The target was FabZ, the 3-hydroxyacyl-[acyl-carrier-protein] dehydratase of Caldanaerobacter subterraneus subsp. tengcongensis. The site comprised several strands, a short loop and a neighbouring helix, and the binder was an antibody Fv. All structures and effects on binding described here were computed, and are best taken as plausible estimates rather than measurements.

Target sequence: MENKDIRKILPHRYPFLLVDRIIELEEGKRAVGIKNVTSNEPFFQGHFPDNPIMPGVLIVEALAQVAGIAVMNVEEFKGKLGLFAGIDKCRFKKVVRPGDQLILEVSIDSIRMGLVKAKGVAKVGEEIAATAELMFVMAEE

Starting binder: VH: QVQLVQSGAEVKKPGASVKVSCKAFGYISTNSYTHWVRQAPGQGLEWVGWIYFKSGETNYAQKFQGRVTMTRDTSISTAYMELSRLRSDDTAVYYCARQLSSDIVSSIWGQGTMVTVSS VL: DIQMTQSPSSVSASVGDRVTIACRASESVMSVYNWYQQRPGKAPQLLIYAATYLKSGVPSRFSGSGSGTDFTLTINSLQPEDFATYYCQQINDLSVTFGGGTKLEIK

Modelled complex:
């Protein structure tokens, strides 16, 4: 799934659309995405001058976008609004810098009663950079 | 408009069983949950459990485990709740509520069914 | 089992008053919290979902706040139609729990 296909599923656009490509997709269950972290990222302008580090919160946002792709392509979610309801057990284990490629692995634990629970792992190579448990509520707009 | 219509009031003796029905009129996705919620006279709301309409998967509150059975018939868009070994404290109005799996605000409630358990 | 403690159990108030109802969960679980209104002889109706969001059509005098285990419902400038019983509700991906209810009565 290329970036142009992602734009048909997610409403996010530059500079907030973080996911470059989806390499694995099982709708409602699992997705794996790619974010190439480059020197041109707009957030490096302020985070930080002379020491570019990808903000940990944006790694979690990228995991959430992959979770959204896993869920939002299903017809029954069309016209629904996904709102963060919680982020739990979030750990940052490796600093992410220009030149890194993030592998964004998301598994959907459940979709029940308008509540989506997911687990996310962001990796650089074989090393874990971040982990989180994500919760969203789905509602009509 | 989708409307849920429940079966009529029931009077039962202790030890009996009751089966309440909840029929949907109008279209609603089978990717939905039917919740059963009861309310004893003058008391609060108590969740009994849900049934997932598409698969028939159920989850019951621990208090009712072993005494409640929820079923559904997809061909007539109807859910059922059967409560066995009735006691006087099972006297309540029993509501069904149907909710899309994709929408936390989508709940539609039936009118309630009074179940009276008395000697 | 998760318990929801709701207080007060009843409130006596006048039209135009501000009323606050509290709800506390026994555990901080990855869950969402809703508020329901029930008028006498009627099925409950959802007011607020995910602690703070008003359901479409709910008047702006209703508001919800809170996080973790402590949640509140506030009604500003109480109206005659607001005299009802209010329930908090916790949902996780498996089960549902209601608070004991707060009956709001006219003074």
């Amino acid at each position: 799934m290329e970036n142009k296909d992602i734009r048909k599923i997610l409403p996010h656009r530059y500079p907030f659309l973080l996911v470059d490509r989806i390499i694995e997709l099982e709708e409602g269950k699992r997705a794996v995405g790619i974010k190439n972290v480059t020197s041109n990222e707009p957030f490096f302008q302020g985070h930080f001058p002379d020491n570019p580090i990808m903000p940990g919160v944006l790694i979690v946002e990228a995991l959430a976008q992959v979770a959204g792709i896993a869920v939002m392509n299903v017809e029954e979610f069309k016209g629904k609004l996904g709102l963060f309801a919680g982020i739990d057990k979030c750990r940052f284990k490796k600093v992410v810098r220009p030149g890194d490629q993030l592998i964004l692995e998301v598994s959907i634990d459940s979709i029940r009663m308008g509540l989506v629970k997911a687990k996310g792992v962001a990796k650089v190579g074989e090393e874990i950079a971040a982990t989180a448990e994500l919760m969203f509520v789905m509602a009509e707009e | 408009q989708v409307q849920l219509v429940q079966s009529g009031a029931e009077v039962k003796k202790p030890g009996a069983s009751v089966k309440v029905s909840c029929k949907a009129f109008g279209y609603i996705s089978t990717n939905s949950y039917t919740h059963w919620v009861r309310q004893a006279p003058g008391q609060g709301l108590e969740w009994v459990g849900w049934i997932y309409f598409k698969s028939g998967e159920t989850n019951y509150a621990q208090k009712f485990q072993g005494r409640v059975t929820m079923t559904r018939d997809t061909s007539i868009s109807t859910a059922y709740m059967e409560l066995s070994r009735l006691r006087s404290d099972d006297t309540a109005v029993y509501y069904c509520a149907r909710q899309l799996s994709s929408d936390i605000v989508s709940s539609i409630w039936g009118q309630g069914t009074m179940v009276t358990v008395s000697s | 089992d998760i318990q929801m403690t709701q207080s007060p159990s009843s409130v006596s108030a006048s039209v135009g008053d501000r009323v606050t109802i509290a709800c506390r969960a026994s555990e901080s679980v990855m869950s969402v919290y809703n508020w329901y209104q029930q008028r006498p002889g009627k099925a409950p109706q959802l007011l607020i979902y995910a602690a703070t969001y008003l359901k479409s059509g709910v008047p702006s005098r209703f508001s919800g706040s809170g996080s973790g285990t402590d949640f509140t419902l506030t009604i500003n400038s109480l109206q005659p139609e607001d005299f009802a019983t209010y329930y908090c509700q916790q949902i996780n991906d498996l089960s549902v729990t209601f608070g004991g209810g707060t009956k709001l009565e006219i003074k």

Numbering is sequential along each chain. The prefixes H: and L: mark the binder's heavy and light chains, and target residues have no prefix. Each step was made from and compared with the baseline, the best design up to that point.

Initially, M113 in the target loop lay among H:Y33, H:H35, H:W50, H:Q99 and L:I91. CDR-H3 reached from the helix at E76 to the strand at M138, while the light chain mostly covered the strands.

Step 1 combined S to D at position H:102 with L to Y at position L:94, and predicted affinity stayed level. In CDR-H3, the aspartate gave up the serine's contacts with E76 and F77 for a salt bridge to K80, but lay near the like-charged E75. The CDR-L3 tyrosine spread over the target loop and hydrogen-bonded to S110. Gains and losses may have cancelled, and neither swap was kept.

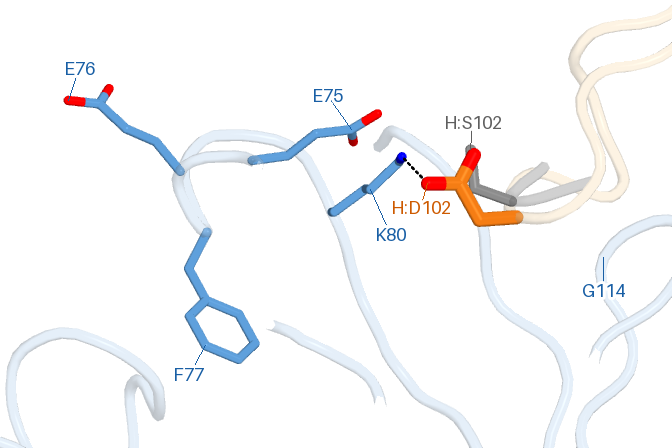
S to D at position H:102, with the old side chain gray, the new one orange, and target residues including E75, E76, F77 and K80 blue. Only one of the repeated predictions is pictured each time, with dashes for its possible hydrogen bonds; the text goes by what most predictions agree on, which may be fewer bonds.

Step 2, E to Y at position H:57 with Y to R at position L:53, appeared neutral for modelled binding and was set aside. CDR-H2 lost its salt bridge to R112. In CDR-L2, the arginine preserved packing on L83 and added a hydrogen bond to the F84 backbone, which perhaps compensated.

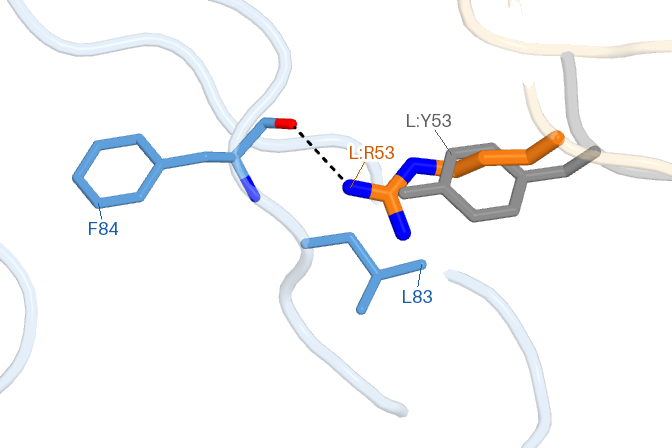
Y to R at position L:53, beside L83 and F84.

Upon M to W at position L:30 and A to N at position L:50 in step 3, the complex was predicted to form as readily as before. The CDR-L1 tryptophan hydrogen-bonded to E133 but lost the methionine's packing on D88, L134 and M135. The asparagine remained on V137 and also reached A85 and the F84 backbone. The baseline stood.

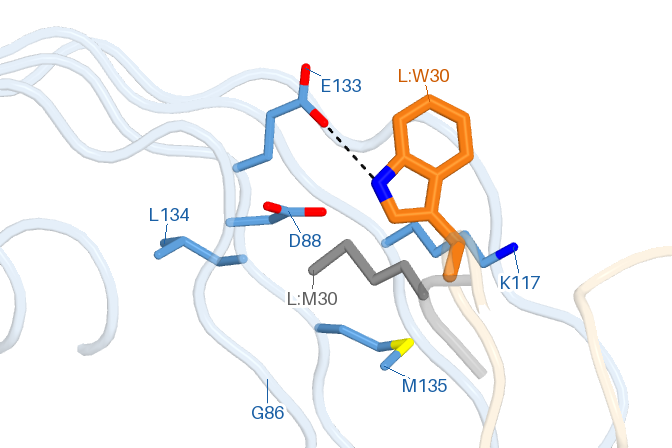
M to W at position L:30, with D88, K117, E133 and M135.

The step 4 variant, with V to L at position H:105 and M to L at position L:30, gained slightly in predicted affinity and became the baseline. H:L105 packed against A139 and E141, whereas the shorter valine had only grazed the target. L:L30 settled on G86 and M135, a smaller footprint than the methionine's. Neither swap could be credited alone.

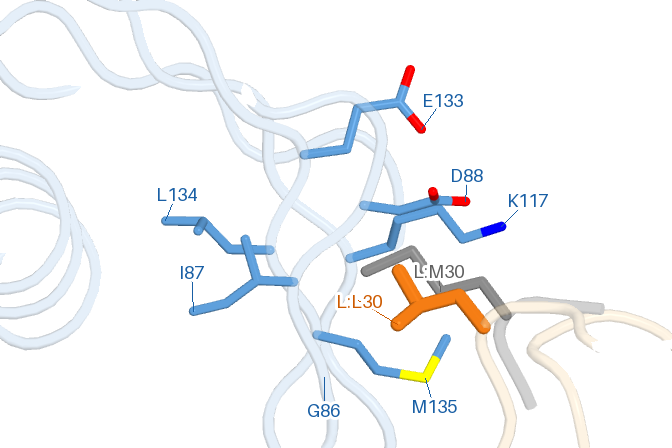
M to L at position L:30, with G86, D88, K117 and M135.

Step 5 introduced S to R at position H:101. The outcome was an improvement in computed binding, and the swap was carried forward. The serine had made a main-chain hydrogen bond with G114. Arginine retained it, packed on E76 and I111, and formed a salt bridge with E76. Its length and positive charge probably suited the acidic helix beside the loop.

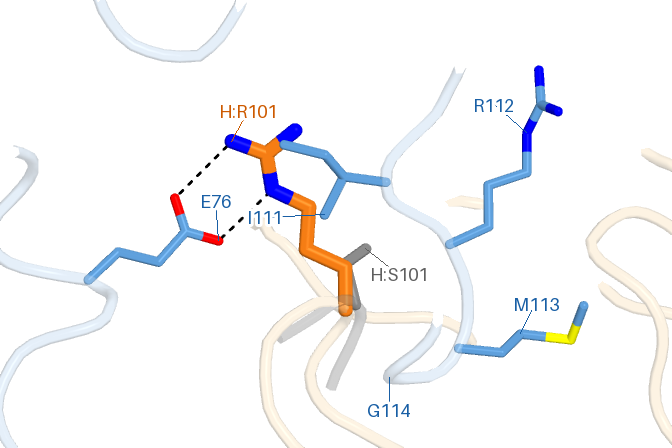
S to R at position H:101, with E76, I111 and G114.

For step 6, L to M at position L:30, predicted affinity was unchanged and leucine stayed. Methionine recovered contacts with K117, E133 and L134, while H:N31 lost its hydrogen bond to E76. This reversal suggested that the choice between the two side chains mattered little.

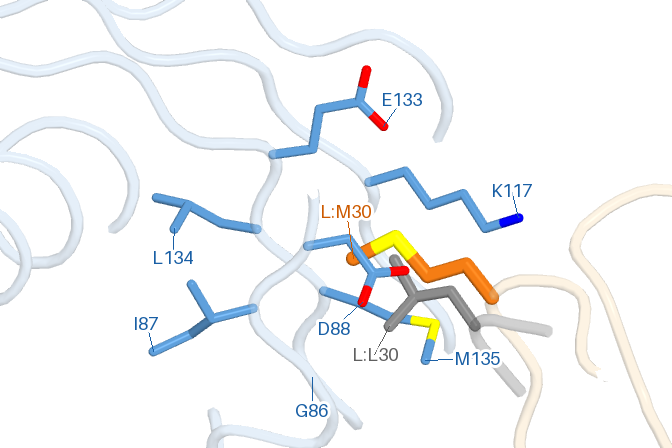
L to M at position L:30, with K117, E133, L134 and M135.

Step 7, E to W at position H:57 with I to W at position H:104, amounted to a large loss for predicted binding and was discarded. The glutamate had paired with R112, and the isoleucine had rested on V137 while bonding to the M138 backbone. The variant could not be placed reliably on the target, so crowding by the bulky rings remained a conjecture.

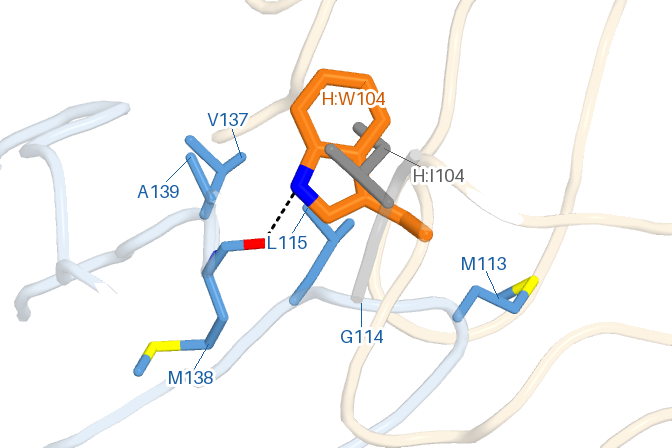
I to W at position H:104, with G114, V137 and M138.

With L to M at position L:30 and Y to N at position L:53 in step 8, the complex was expected to form about as readily, leaving the baseline in place. Methionine added packing on L134, while the small asparagine largely lost the tyrosine's contact with L83. An aromatic ring at L:53 thus seemed dispensable.

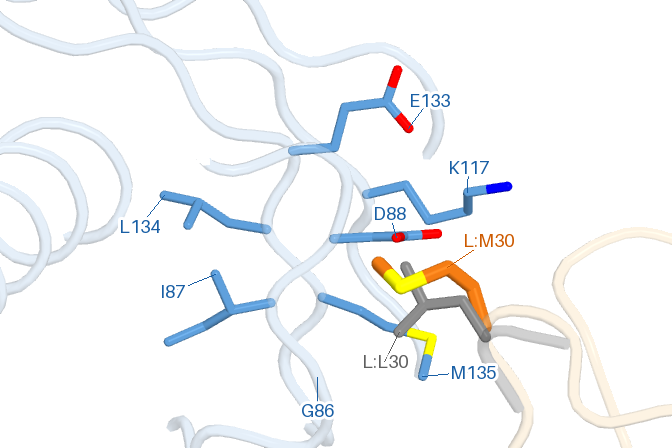
L to M at position L:30, with G86, D88, L134 and M135.

In step 9, the binder carrying L to T at position H:105 and I to M at position L:91 gained a little predicted affinity, and both swaps entered the baseline. Threonine only brushed A139, where leucine had packed. The CDR-L3 methionine met M113 and L115 as isoleucine had, and nearby L:D93 acquired a salt bridge to R112. A flexible side chain may have fitted the loop better, but the swaps were not tested separately.

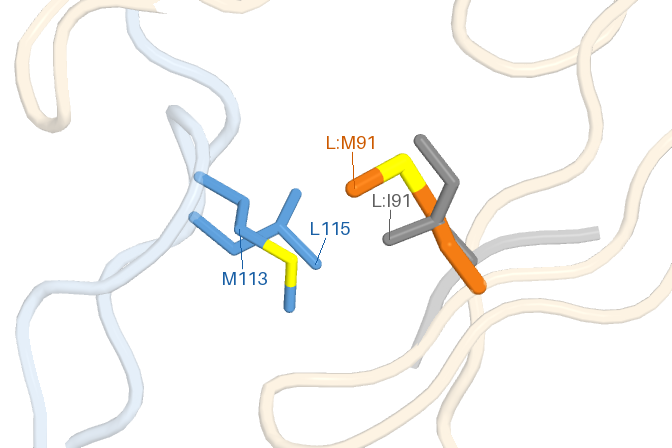
I to M at position L:91, beside M113 and L115.

Step 10 made the swap N to D at position H:31. Computed binding showed no clear change, and asparagine was retained. This CDR-H1 position still packed on E76, but a hydrogen bond gave way to neighbouring like charges. A new bond from H:S102 to the E76 backbone may have offset the repulsion.

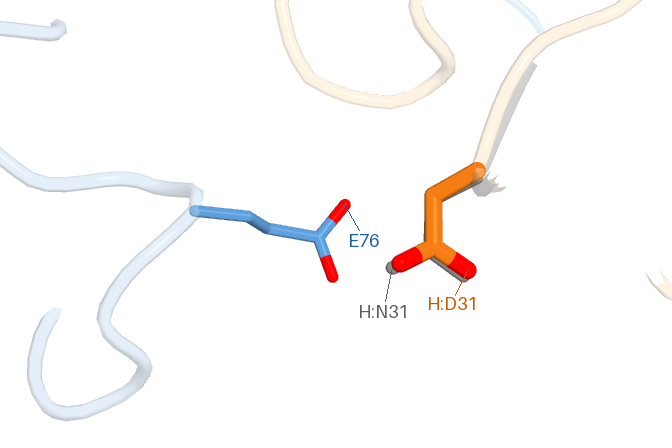
N to D at position H:31, beside E76.

For step 11, I to Q at position H:104 with S to Y at position L:31, predicted affinity fell and the pair was dropped. Glutamine kept the V137 and M138 contacts and added a hydrogen bond to the M113 backbone. The tyrosine, like the serine, scarcely reached M135. Placing a polar amide against nonpolar V137 may have cost more than the new bond returned.

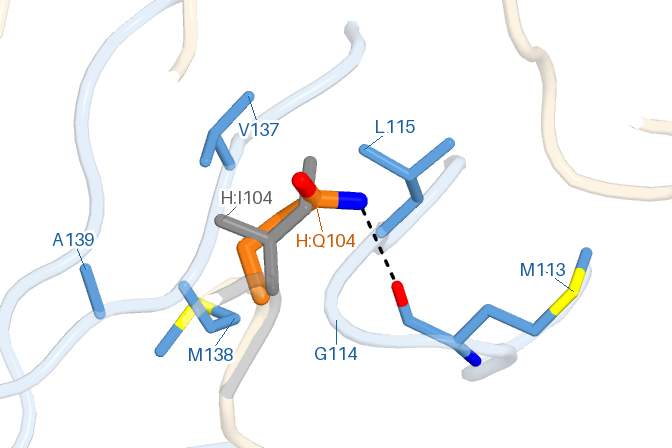
I to Q at position H:104, with M113, G114, V137 and M138.

Step 12, L to Y at position L:30 with L to W at position L:94, made little difference to modelled binding and was not adopted. Tyrosine traded G86 and M135 for packing on D88 and K117 and a hydrogen bond to E133. Tryptophan lay more fully against R112 than leucine had, but H:W50 and L:D93 lost their contacts with that arginine.

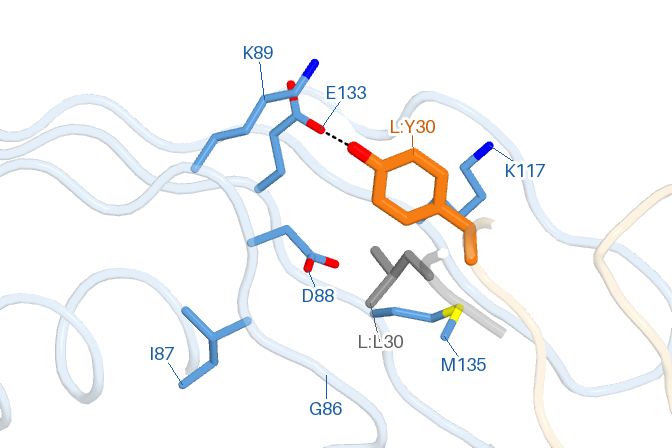
L to Y at position L:30, with D88, K117, E133 and M135.

Upon R to S at position H:101 in step 13, the complex was predicted to form less readily, so arginine stayed. Serine kept the G114 bond and hydrogen-bonded to the I111 backbone, but the salt bridge and side-chain packing disappeared. New hydrogen bonds to E76 from H:S29 and H:S102 apparently could not replace them, in agreement with step 5.

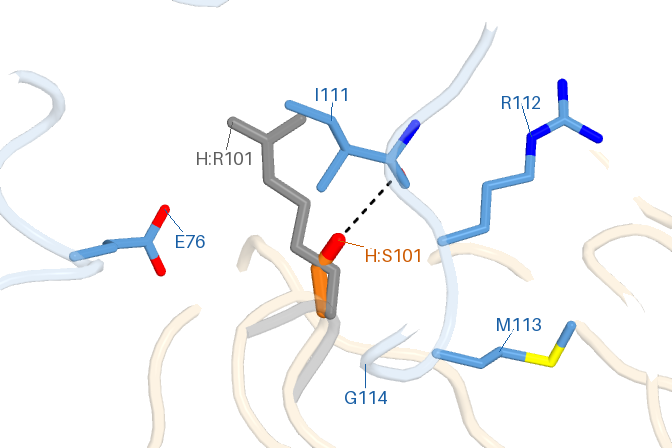
R to S at position H:101, with E76, I111 and G114.

The step 14 variant, with L to F at position L:30 and N to I at position L:92, held its predicted affinity without displacing the baseline. Phenylalanine added D88 to the leucine's contacts. L:92, previously marginal, packed on K117 and bonded through its backbone to R112 and K117. Against this, H:W50 and H:E57 lost their hold on R112.

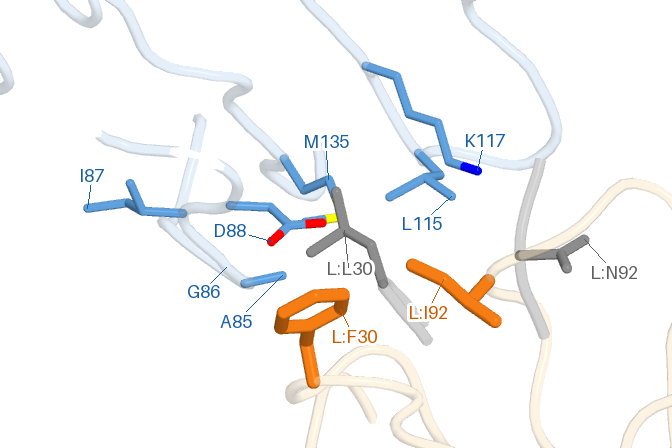
L to F at position L:30 and N to I at position L:92, with G86, D88, K117 and M135, and the old binder superimposed on the new pose.

Step 15 paired S to L at position H:102 with L to M at position L:94. The result was a decline in computed binding, and neither was kept. Leucine extended the serine's F77 contact to V74, E76 and I111, and methionine packed on R112, while L:D93 lost its packing on S110. These mostly added contacts did not explain the decline.

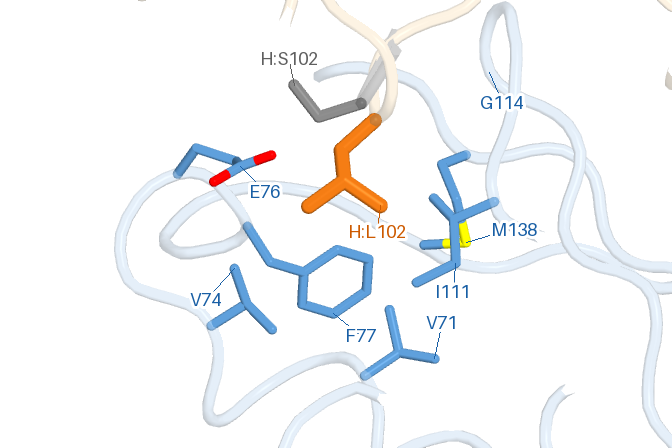
S to L at position H:102, with V74, E76, F77 and I111.

For step 16, N to R at position H:31 with N to S at position L:92, expected affinity stayed level and the baseline was unchanged. Arginine replaced the hydrogen bond to E76 with a salt bridge, perhaps adding little because H:R101 already paired with that glutamate. Serine, like asparagine, stayed at the fringe of M113 and L115.

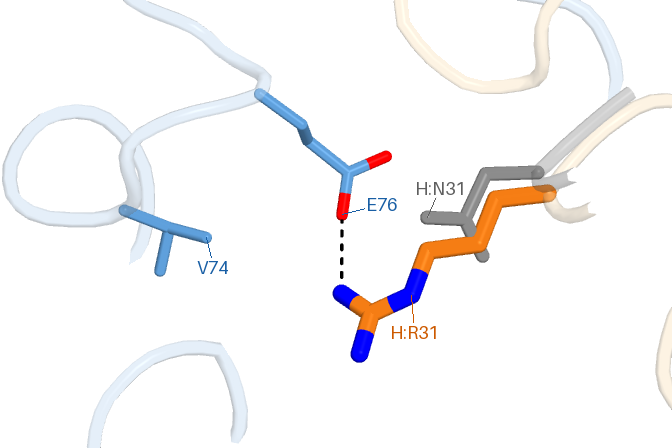
N to R at position H:31, beside V74 and E76.

Step 17, L to Y at position L:30 with S to W at position L:31, appeared neutral for predicted binding and was left aside. L:30 lost any stable contact, while the previously peripheral L:31 now packed on L115, K117 and M135. Packing seemed merely to have shifted along CDR-L1.

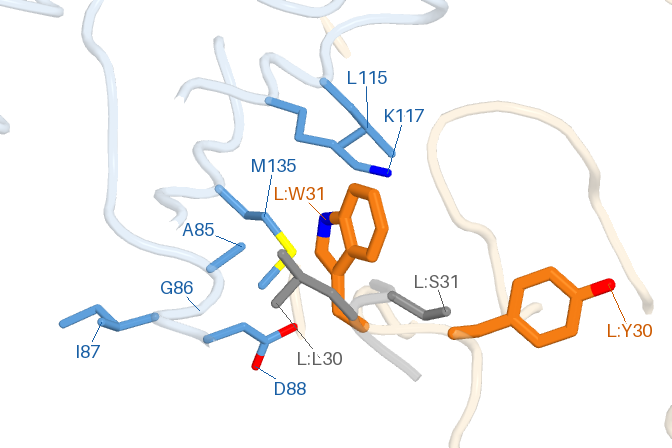
S to W at position L:31 and L to Y at position L:30, with G86, L115, K117 and M135.

After S to L at position H:102 and V to M at position L:96 in step 18, the complex was predicted to form far less readily, and the variant was rejected. Leucine again lay on E76, F77 and I111, while methionine lost the valine's faint contact with M113. H:Q99 also lost its bond to the M113 backbone, and H:R101 its packing on E76. The larger side chains may have disturbed the fit around the loop, though their shares were unresolved.

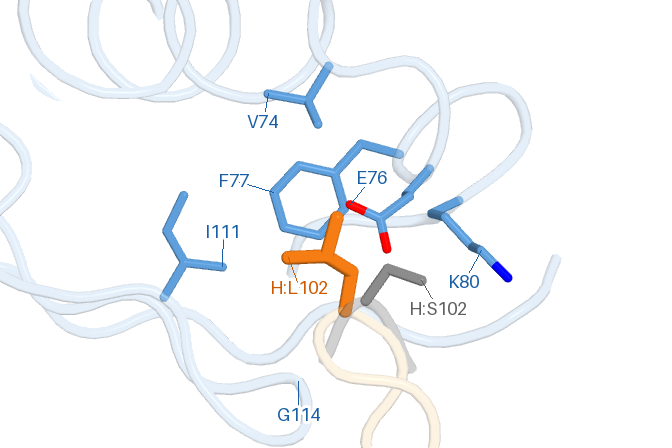
S to L at position H:102, with E76, F77, K80 and I111.

In step 19, the binder with I to P at position H:104 and L to M at position L:30 lost predicted affinity and was not retained. Proline still packed on V137, but the main-chain bond to M138 vanished, as did the bond from H:Q99 to M113. Methionine added I87 and D88 to the leucine's contacts. Since that swap had been neutral in step 6, the likelier cause was proline, which constrains the backbone and lacks an amide hydrogen.

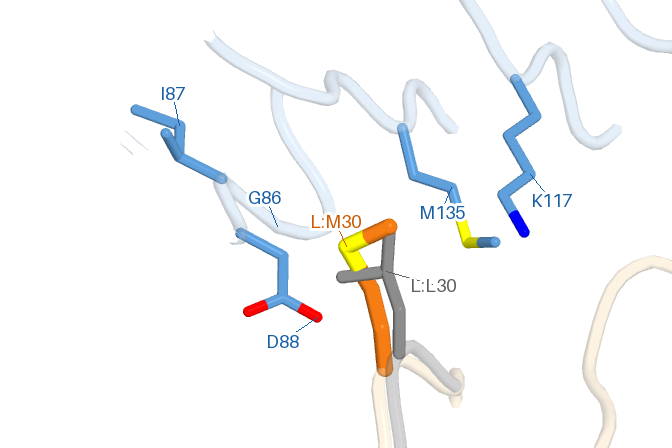
L to M at position L:30, with G86, I87, D88 and M135.

The best design was the baseline set in step 9, with a confidently modelled interface and far better predicted binding than the start. Its net swaps were S to R at position H:101, V to T at position H:105, M to L at position L:30 and I to M at position L:91.

Final binder: VH: QVQLVQSGAEVKKPGASVKVSCKAFGYISTNSYTHWVRQAPGQGLEWVGWIYFKSGETNYAQKFQGRVTMTRDTSISTAYMELSRLRSDDTAVYYCARQLRSDITSSIWGQGTMVTVSS VL: DIQMTQSPSSVSASVGDRVTIACRASESVLSVYNWYQQRPGKAPQLLIYAATYLKSGVPSRFSGSGSGTDFTLTINSLQPEDFATYYCQQMNDLSVTFGGGTKLEIK

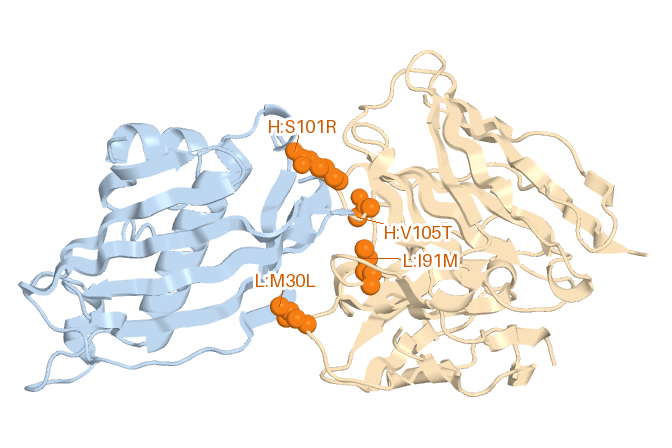
The whole final complex, with the target pale blue, the binder pale orange and the side chains that differ from the start as orange spheres.

Overall, the predictions favored a binder that enclosed M113 with H:Y33, H:H35, H:W50, H:Q99 and a nonpolar side chain at L:91. Acidic residues met the target's basic ones, with H:E57 and L:D93 at R112 and H:D103 at K80, although these pairings were not tested alone. The clearest preference was for arginine at H:101, long and positively charged to reach E76, as isolated swaps supported it in both directions.

Paired swaps pointed to isoleucine at H:104, packed on V137 with its backbone bonded to M138, and to a small polar residue at H:102. They argued for avoiding tryptophan, glutamine or proline at H:104, leucine at H:102 and possibly methionine at L:96. Positions H:31, L:30, L:53 and L:92 tolerated varied side chains, but extra contacts there brought no clear gain in predicted binding.